Biochemist: The surface to be covered is a mostly helical patch toward the C-terminal end of our target, a winged helix-turn-helix domain-containing protein from Vibrionaceae.

The target sequence is: MAIIAPIPRGERRRMKKAIQTTKDKDYARRLIALMQLHEGKTIVDVCRIISAARSSVGRWIDWFTQGGMDALHALPVGRPPTLPVSEMCAMLTILVQFSPQDFGYQRSRWSTELLTMQLNDVFQSTVAASTVRRWLPVSG

Our starting minibinder is: ELFIEVLEIKKLSDGTIIVRFRFSSEKGGSERSKIFEVVLKKGSNKRDALKELVKAYREAKKELQ

Backbone model:
Amino acid sequence: MAIIAPIPRGERRRMKKAIQTTKDKDYARRLIALMQLHEGKTIVDVCRIISAARSSVGRWIDWFTQGGMDALHALPVGRPPTLPVSEMCAMLTILVQFSPQDFGYQRSRWSTELLTMQLNDVFQSTVAASTVRRWLPVSG
Amino acid sequence: ELFIEVLEIKKLSDGTIIVRFRFSSEKGGSERSKIFEVVLKKGSNKRDALKELVKAYREAKKELQ
């Protein structure tokens, strides 16, 4: 019996890569928890393995169900933080008018990854590049 | 909704970048705009550069709404 909906293979690959590469220990921990649930472990097993409260794992399941792996950047207080999406979209509008080199990058053109790094630095957030990519059509 | 236009980017001899831009808002058929100037200091502090842009945006939002 599956505790969560099946995670698509492509998303699982991105989750595994994020676990290995992220510097956010809490994000990695939550990703691991969701991967273990996908593999069929019980909530009790996951709580024991990652040393988390059952209520925390329950909240992570809810966040993941609503917003995928990107939603697991949320603070441990039990709900996703309210992201300042309008401000971040406005900053995207400003950033694309500069060169990445103005901010010390070695690229001549912006990419979703570079924009994400810059936004996360300023907003002290852990938004994934896939989330920023979804915002780009909204920001115009 | 707040609209943003970059008017000028000026680089000083010490590496400081000054950006002049216009924020515009249309609310209830009324259009308001104001020009803001943001100072971006040269160096390794990429975070401070974008923080100044965010600060200017927040100030414009308060004044134009």
């Amino acid at each position: 019996m599956a505790i969560i909906a099946p995670i698509p293979r492509g998303e699982r690959r991105r989750m595994k890569k994020a676990i290995q590469t992220t510097k956010d220990k809490d994000y990695a921990r939550r990703l691991i928890a969701l991967m273990q649930l996908h593999e069929g472990k019980t909530i009790v097993d996951v709580c024991r393995i990652i040393s988390a409260a059952r209520s925390s794992v329950g909240r992570w399941i809810d966040w993941f169900t609503q917003g995928g792996m990107d939603a697991l950047h949320a603070l441990p207080v039990g709900r996703p933080p309210t992201l300042p999406v309008s401000e971040m979209c406005a900053m995207l509008t400003i950033l694309v008018q500069f060169s990445p080199q103005d901010f010390g990058y070695q690229r001549s053109r912006w990419s979703t990854e570079l924009l994400t790094m810059q936004l996360n630095d300023v907003f002290q957030s852990t938004v994934a590049a896939s989330t920023v990519r979804r915002w780009l059509p909204v920001s115009g | 909704e707040l609209f943003i236009e970059v008017l000028e980017i000026k680089k000083l001899s010490d590496g400081t970048i000054i950006v002049r831009f216009r924020f515009s808002s249309e609310k209830g058929g009324s259009e308001r705009s104001k020009i803001f100037e943001v100072v971006l200091k040269k160096g390794s502090n990429k975070r401070d550069a974008l923080k100044e842009l965010v600060k200017a945006y927040r100030e414009a939002k308060k004044e134009l709404q």

Structural biologist: The binder has three strands and a helix. Its numbering stops at 65, so any higher number belongs to the target. All structures and binding effects here come from computation, not measurement.

Biochemist: Val54 to Arg with Tyr57 to Met: good idea or bad idea?

Structural biologist: Neither, really; predicted binding holds steady. Both swaps are in the helix, but neither the starting binder nor this variant docks convincingly, so there are no contacts to interpret. The start remains the working design.

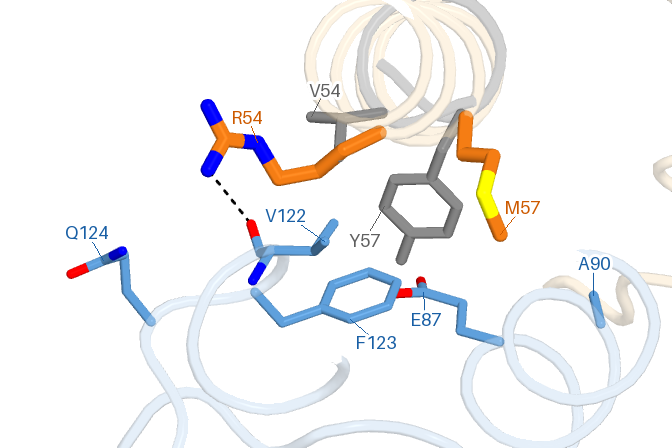
Tyr57 to Met and Val54 to Arg near target Glu87 and Phe123, old binder overlaid on the new pose, with old side chains gray, new ones orange and target residues blue. Here and below, any dashes link polar atoms that lie close in one sampled model; the discussion ignores those that don't recur across predictions.

Biochemist: Could Val6 to Ala, Leu50 to Ile, Leu53 to Ala and Lys61 to His boost binding?

Structural biologist: No, predicted binding falls. The alanines remove hydrophobic bulk from the first strand and helix, but without a reliable pose I can't assign a cause.

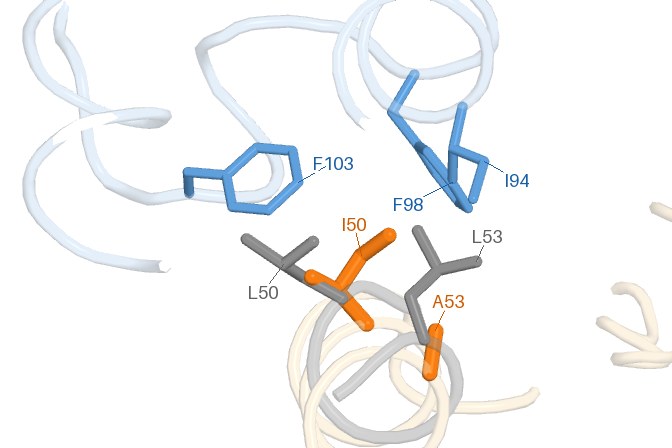
Leu50 to Ile and Leu53 to Ala near target Ile94, Phe98 and Phe103, old binder overlaid on the new pose.

Biochemist: Do Val19 to Pro, Lys51 to Asn, Val54 to Gly and Arg58 to Met push affinity up or down?

Structural biologist: Down, in the prediction, and docking stays uncertain. Proline in the second strand and glycine in the helix may both destabilize the fold.

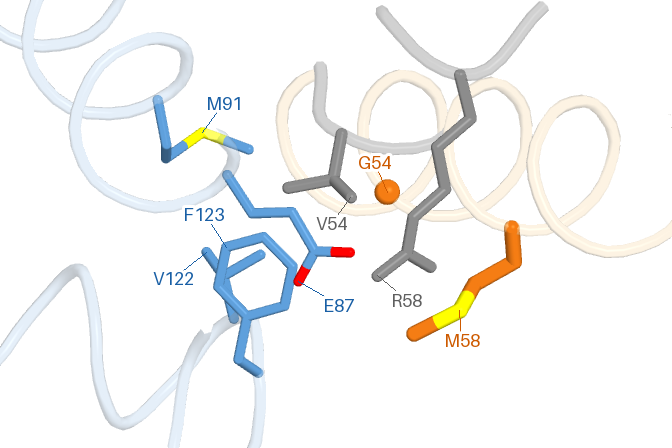
Val54 to Gly and Arg58 to Met near target Glu87, Met91, Val122 and Phe123.

Biochemist: If I leave Leu2 to Arg, Phe3 to Leu, Ile4 to Met and Tyr57 to Met off the panel, do I miss a better binder?

Structural biologist: Yes, it's predicted to bind better, and it becomes the working design. A credible pose appears. On the first strand, Met4 makes a backbone hydrogen bond to target Ser86 and lies against Ser86, Glu87 and Ala90, while Arg2 and Leu3 just graze Ser86. From the helix, Met57 rests on Glu87. Flexible methionines may fit this surface well, though no swap is isolated, and Met57 brought no gain in its earlier pairing.

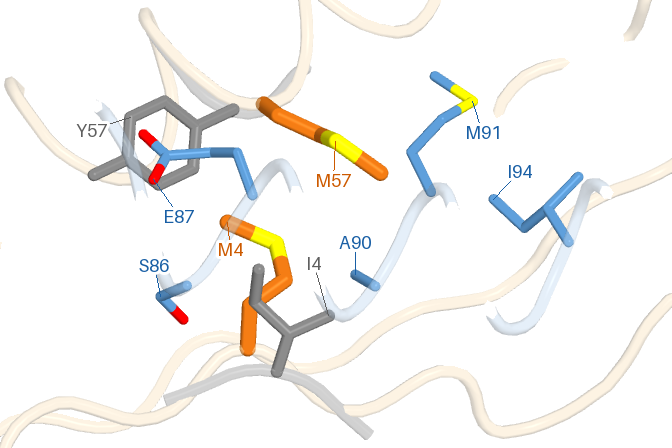
Tyr57 to Met and Ile4 to Met near target Ser86, Glu87 and Ala90, old binder overlaid on the new pose.

Biochemist: Leu3 to Met, Arg47 to Met, Leu50 to Ile and Met57 to Leu: keep or toss?

Structural biologist: Toss; modelled binding worsens and the pose becomes unreliable. In the working design, Arg47 forms a salt bridge with target Asp121, and Leu50 nestles against Met91, Phe103 and Val122. Methionine can't supply that charge, and isoleucine branches differently, so either could matter.

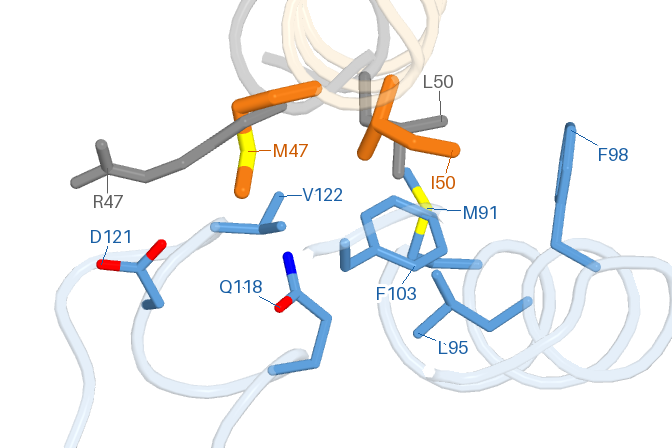
Leu50 to Ile and Arg47 to Met near target Met91, Phe103, Asp121 and Val122.

Biochemist: Does Leu3 to Thr with Leu50 to Arg do anything to binding?

Structural biologist: Yes, it's predicted to weaken it, again with no dependable pose. Leu3 only skims the target, so I suspect position 50, where arginine would bring a charge among hydrophobic side chains.

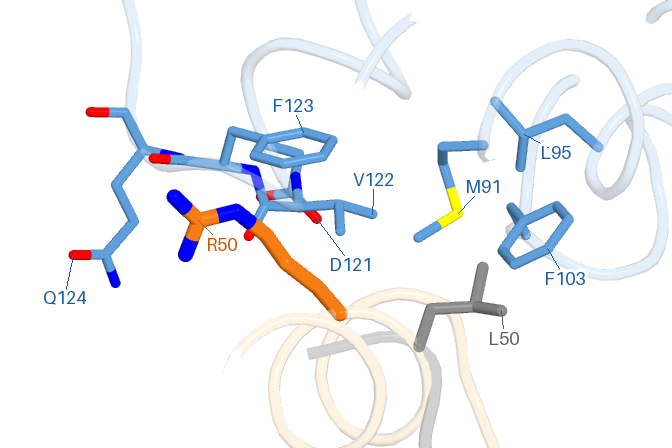
Leu50 to Arg near target Met91, Leu95, Phe103 and Val122, with the variant overlaid on the earlier pose.

Biochemist: Is Leu53 to Ile with Val54 to Arg a good idea or a bad one?

Structural biologist: Good; predicted affinity rises, and both join the working design. Ile53 keeps leucine's contacts with target Met91 and Ile94. Val54 leaned on Phe123, whereas the longer Arg54 also reaches Val122 and forms a salt bridge with Glu87. The binder's Lys61 now meets Glu87 too. Arg54 featured in the neutral first variant, so any benefit presumably depends on the other swaps.

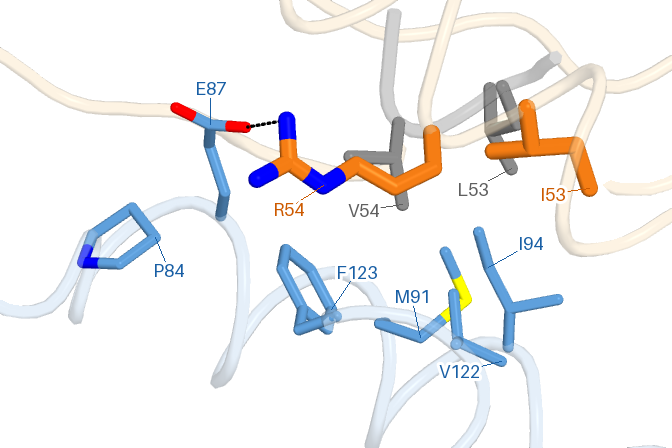
Val54 to Arg and Leu53 to Ile near target Glu87, Met91, Ile94 and Phe123.

Biochemist: Might Arg47 to Leu with Lys61 to Phe strengthen binding?

Structural biologist: No, it's expected to weaken it, and the docking turns doubtful. Arg47 pairs with target Asp121 and hydrogen-bonds to the Phe103 backbone, while Lys61 pairs with Glu87. Hydrophobic replacements can make none of those bonds, which plausibly explains the loss.

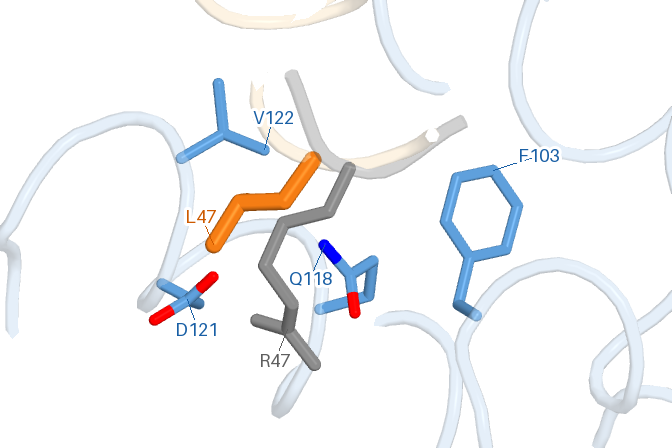
Arg47 to Leu near target Phe103 and Asp121, with the variant overlaid on the earlier pose.

Biochemist: I'd welcome your opinion on Lys11 to Ala with Lys61 to Arg: affinity up or down?

Structural biologist: Down, as modelled. Ala11, on the first strand, gives up a faint touch on target Gln97. Arg61 preserves the salt bridge with Glu87 but loses lysine's packing there, so charge alone may not be enough.

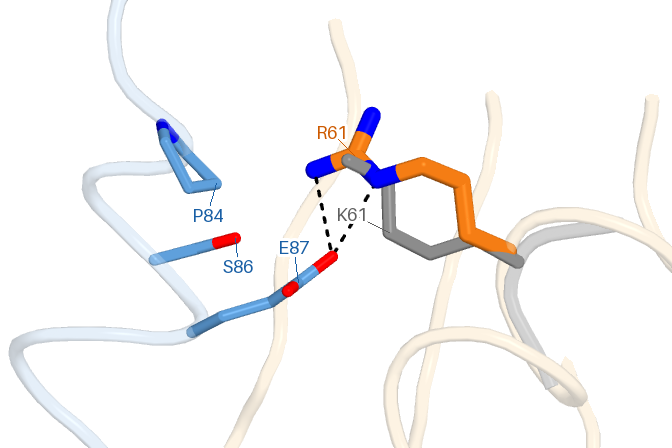
Lys61 to Arg near target Pro84, Ser86 and Glu87.

Biochemist: Would skipping Lys11 to Phe, Ile17 to Met and Glu59 to Gln mean missing a better binder?

Structural biologist: Yes, predicted binding improves, so all three enter the working design. On the second strand, Ile17 touched target Phe98, and the longer Met17 spans Gln97 as well. That may be the gain, since Phe11 only brushes Gln97, as lysine did, and position 59 makes no lasting contact either way.

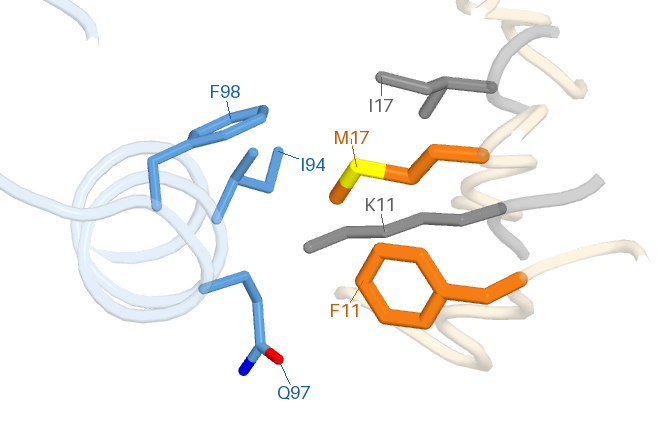
Ile17 to Met and Lys11 to Phe near target Ile94, Gln97 and Phe98.

Biochemist: Keep or toss Leu3 to Arg with Met17 to Glu?

Structural biologist: Toss; predicted binding drops sharply. Position 3 still just grazes target Ser86. Glu17 loses Gln97 and sets a negative charge against the Phe98 ring, probably a poor substitute for methionine, though Arg3 may share the blame.

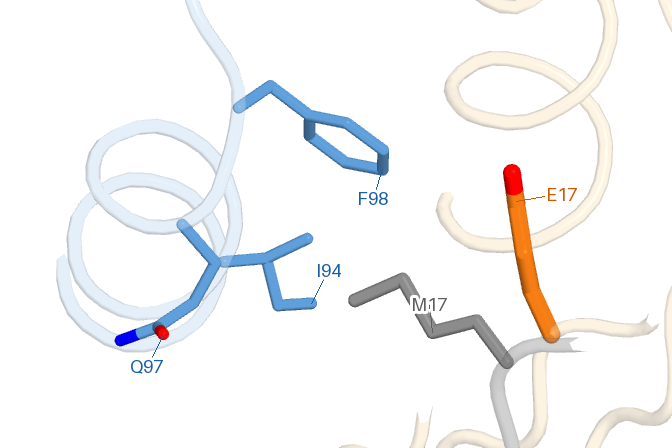
Met17 to Glu near target Ile94, Gln97 and Phe98.

Biochemist: Do Ile9 to Glu, Phe11 to Leu, Leu50 to Ala and Lys61 to Tyr affect binding at all?

Structural biologist: Yes, computed binding is far weaker, with no trustworthy pose. Alanine is probably too small to fill Leu50's place among target Met91, Leu95, Phe103 and Val122. Tyr61 also forfeits the charge pairing with Glu87, and Glu9 replaces an isoleucine that lay against Gln97.

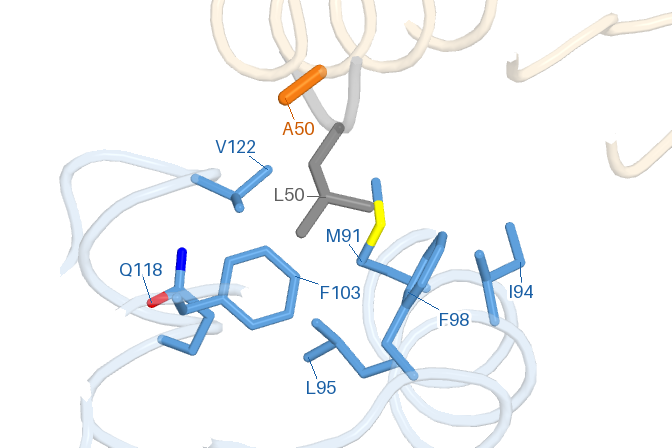
Leu50 to Ala near target Met91, Leu95, Phe103 and Val122, with the variant overlaid on the earlier pose.

Biochemist: Ser33 to Thr with Lys46 to Phe: good idea or bad?

Structural biologist: Bad; predicted binding drops. Position 33, on the third strand, stays off the interface. In the helix, Phe46 touches target Phe98, Asp102 and Phe103 just as lysine did, so the contacts don't explain it. Perhaps lysine's charge suits the acidic Asp102.

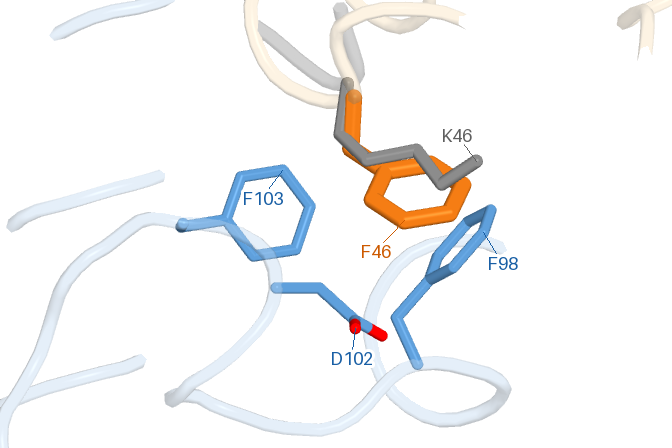
Lys46 to Phe near target Phe98, Asp102 and Phe103.

Biochemist: Could Val6 to Trp with Phe21 to Ile improve affinity?

Structural biologist: No, modelled affinity declines. Val6 sat against target Ala90, Thr93 and Ile94, but Trp6 finds no stable contact. On the second strand, Ile21 trades packing on Ile94 for a light touch on Ala90. The binder's Leu7 picks up Thr93, yet Met4 loses Ser86 and Glu87, hydrogen bond included. I infer that tryptophan's bulk displaces the first strand.

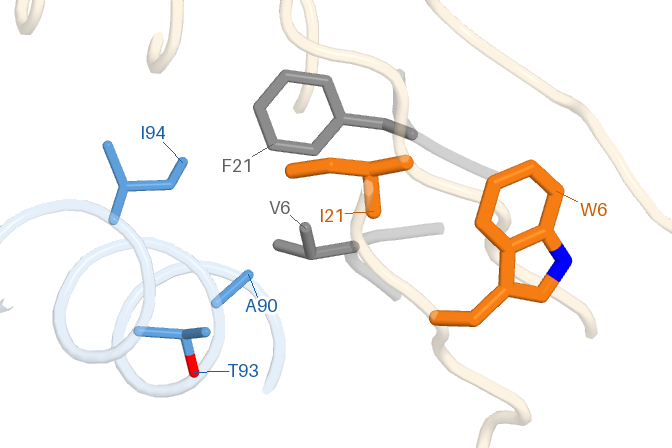
Val6 to Trp and Phe21 to Ile near target Ala90, Thr93 and Ile94.

Biochemist: Which way does Glu1 to Ser with Phe21 to Leu push affinity?

Structural biologist: Up, by prediction, so this is the new working design. The contacts don't show why: position 1 stays off the target, Leu21 only brushes Ala90 and Ile94, and Leu50 loses Leu95. Phenylalanine at 21 does appear dispensable, which adds to my suspicion of Trp6.

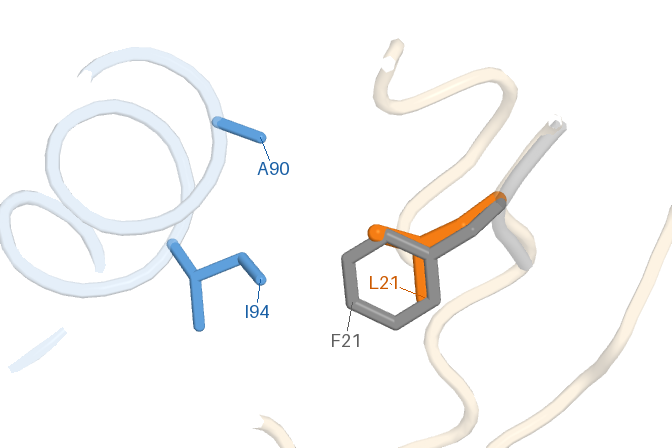
Phe21 to Leu near target Ala90 and Ile94.

Biochemist: Would I miss a better binder by omitting Leu3 to Arg, Ile9 to Val, Lys46 to Val and Arg54 to Tyr?

Structural biologist: No, predicted binding is far worse, and the binder shifts. Val46 leaves target Phe98, Asp102 and Phe103 for Tyr105, Trp110 and Gln118. Val9 moves from Ile94 and Gln97 to Phe98, Tyr54 adds Met91, and Arg3 has no steady contact. Met4 gains Ala90 but loses Ser86 and Glu87. The new contacts apparently don't make up for the old arrangement.

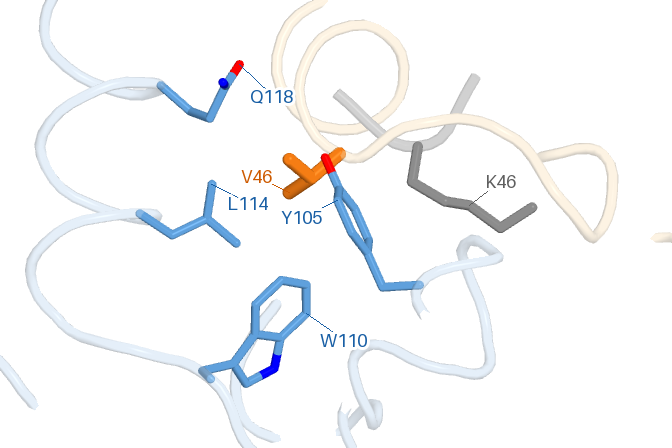
Lys46 to Val near target Tyr105, Trp110 and Gln118, old binder overlaid on the new pose.

Biochemist: Ala49 to Phe with Lys51 to Tyr: keep or toss?

Structural biologist: Keep; predicted binding improves. Both sit in the helix. Ala49 made no steady contact, whereas Phe49 reaches target Phe98, as the binder's Leu40 now does. Lys51 hardly met Asp121, but Tyr51 hydrogen-bonds to its side chain and backbone and rests on Val122. Either ring could help, and both stay in the working design.

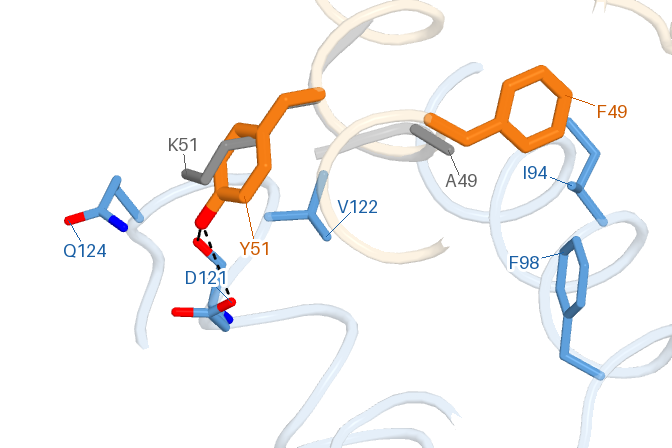
Lys51 to Tyr and Ala49 to Phe near target Phe98, Asp121 and Val122.

Biochemist: Which design comes out best overall?

Structural biologist: That last variant, which has a confidently modelled interface and is predicted to bind far better than the start.

Its sequence is: SRLMEVLEIKFLSDGTMIVRLRFSSEKGGSERSKIFEVVLKKGSNKRDFLYEIRKAMRQAKKELQ

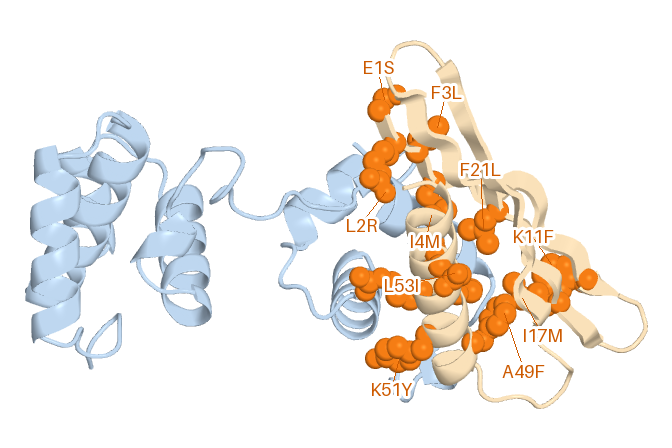
The final complex, with the target pale blue, the binder pale orange and side chains that differ from the start as orange spheres.

Biochemist: So what does this target want from a binder?

Structural biologist: The predictions favor a hydrophobic center with polar partners around it. Binder Leu50 and Ile53 cover target Met91, Ile94, Leu95, Phe103 and Val122 between them, while Met17, Leu40 and Phe49 gather around Phe98. Along the first strand, Met4 holds Ser86, a compact Val6 fits against Ala90, Thr93 and Ile94, and Ile9 meets Ile94 and Gln97.

The target's acidic residues favor positive or hydrogen-bonding neighbors: Lys46 by Asp102, Arg47 and Tyr51 at Asp121, and Lys61 at Glu87, where Met57 also rests. Arg54 ends up packing on Val122 and Phe123 without its earlier salt bridge.

The predictions argue against replacing Leu50, putting a bulky ring at 6 or an acid at 17, and removing the positive charges at 46, 47 and 61. Those swaps all came with others, so each position's share remains an inference.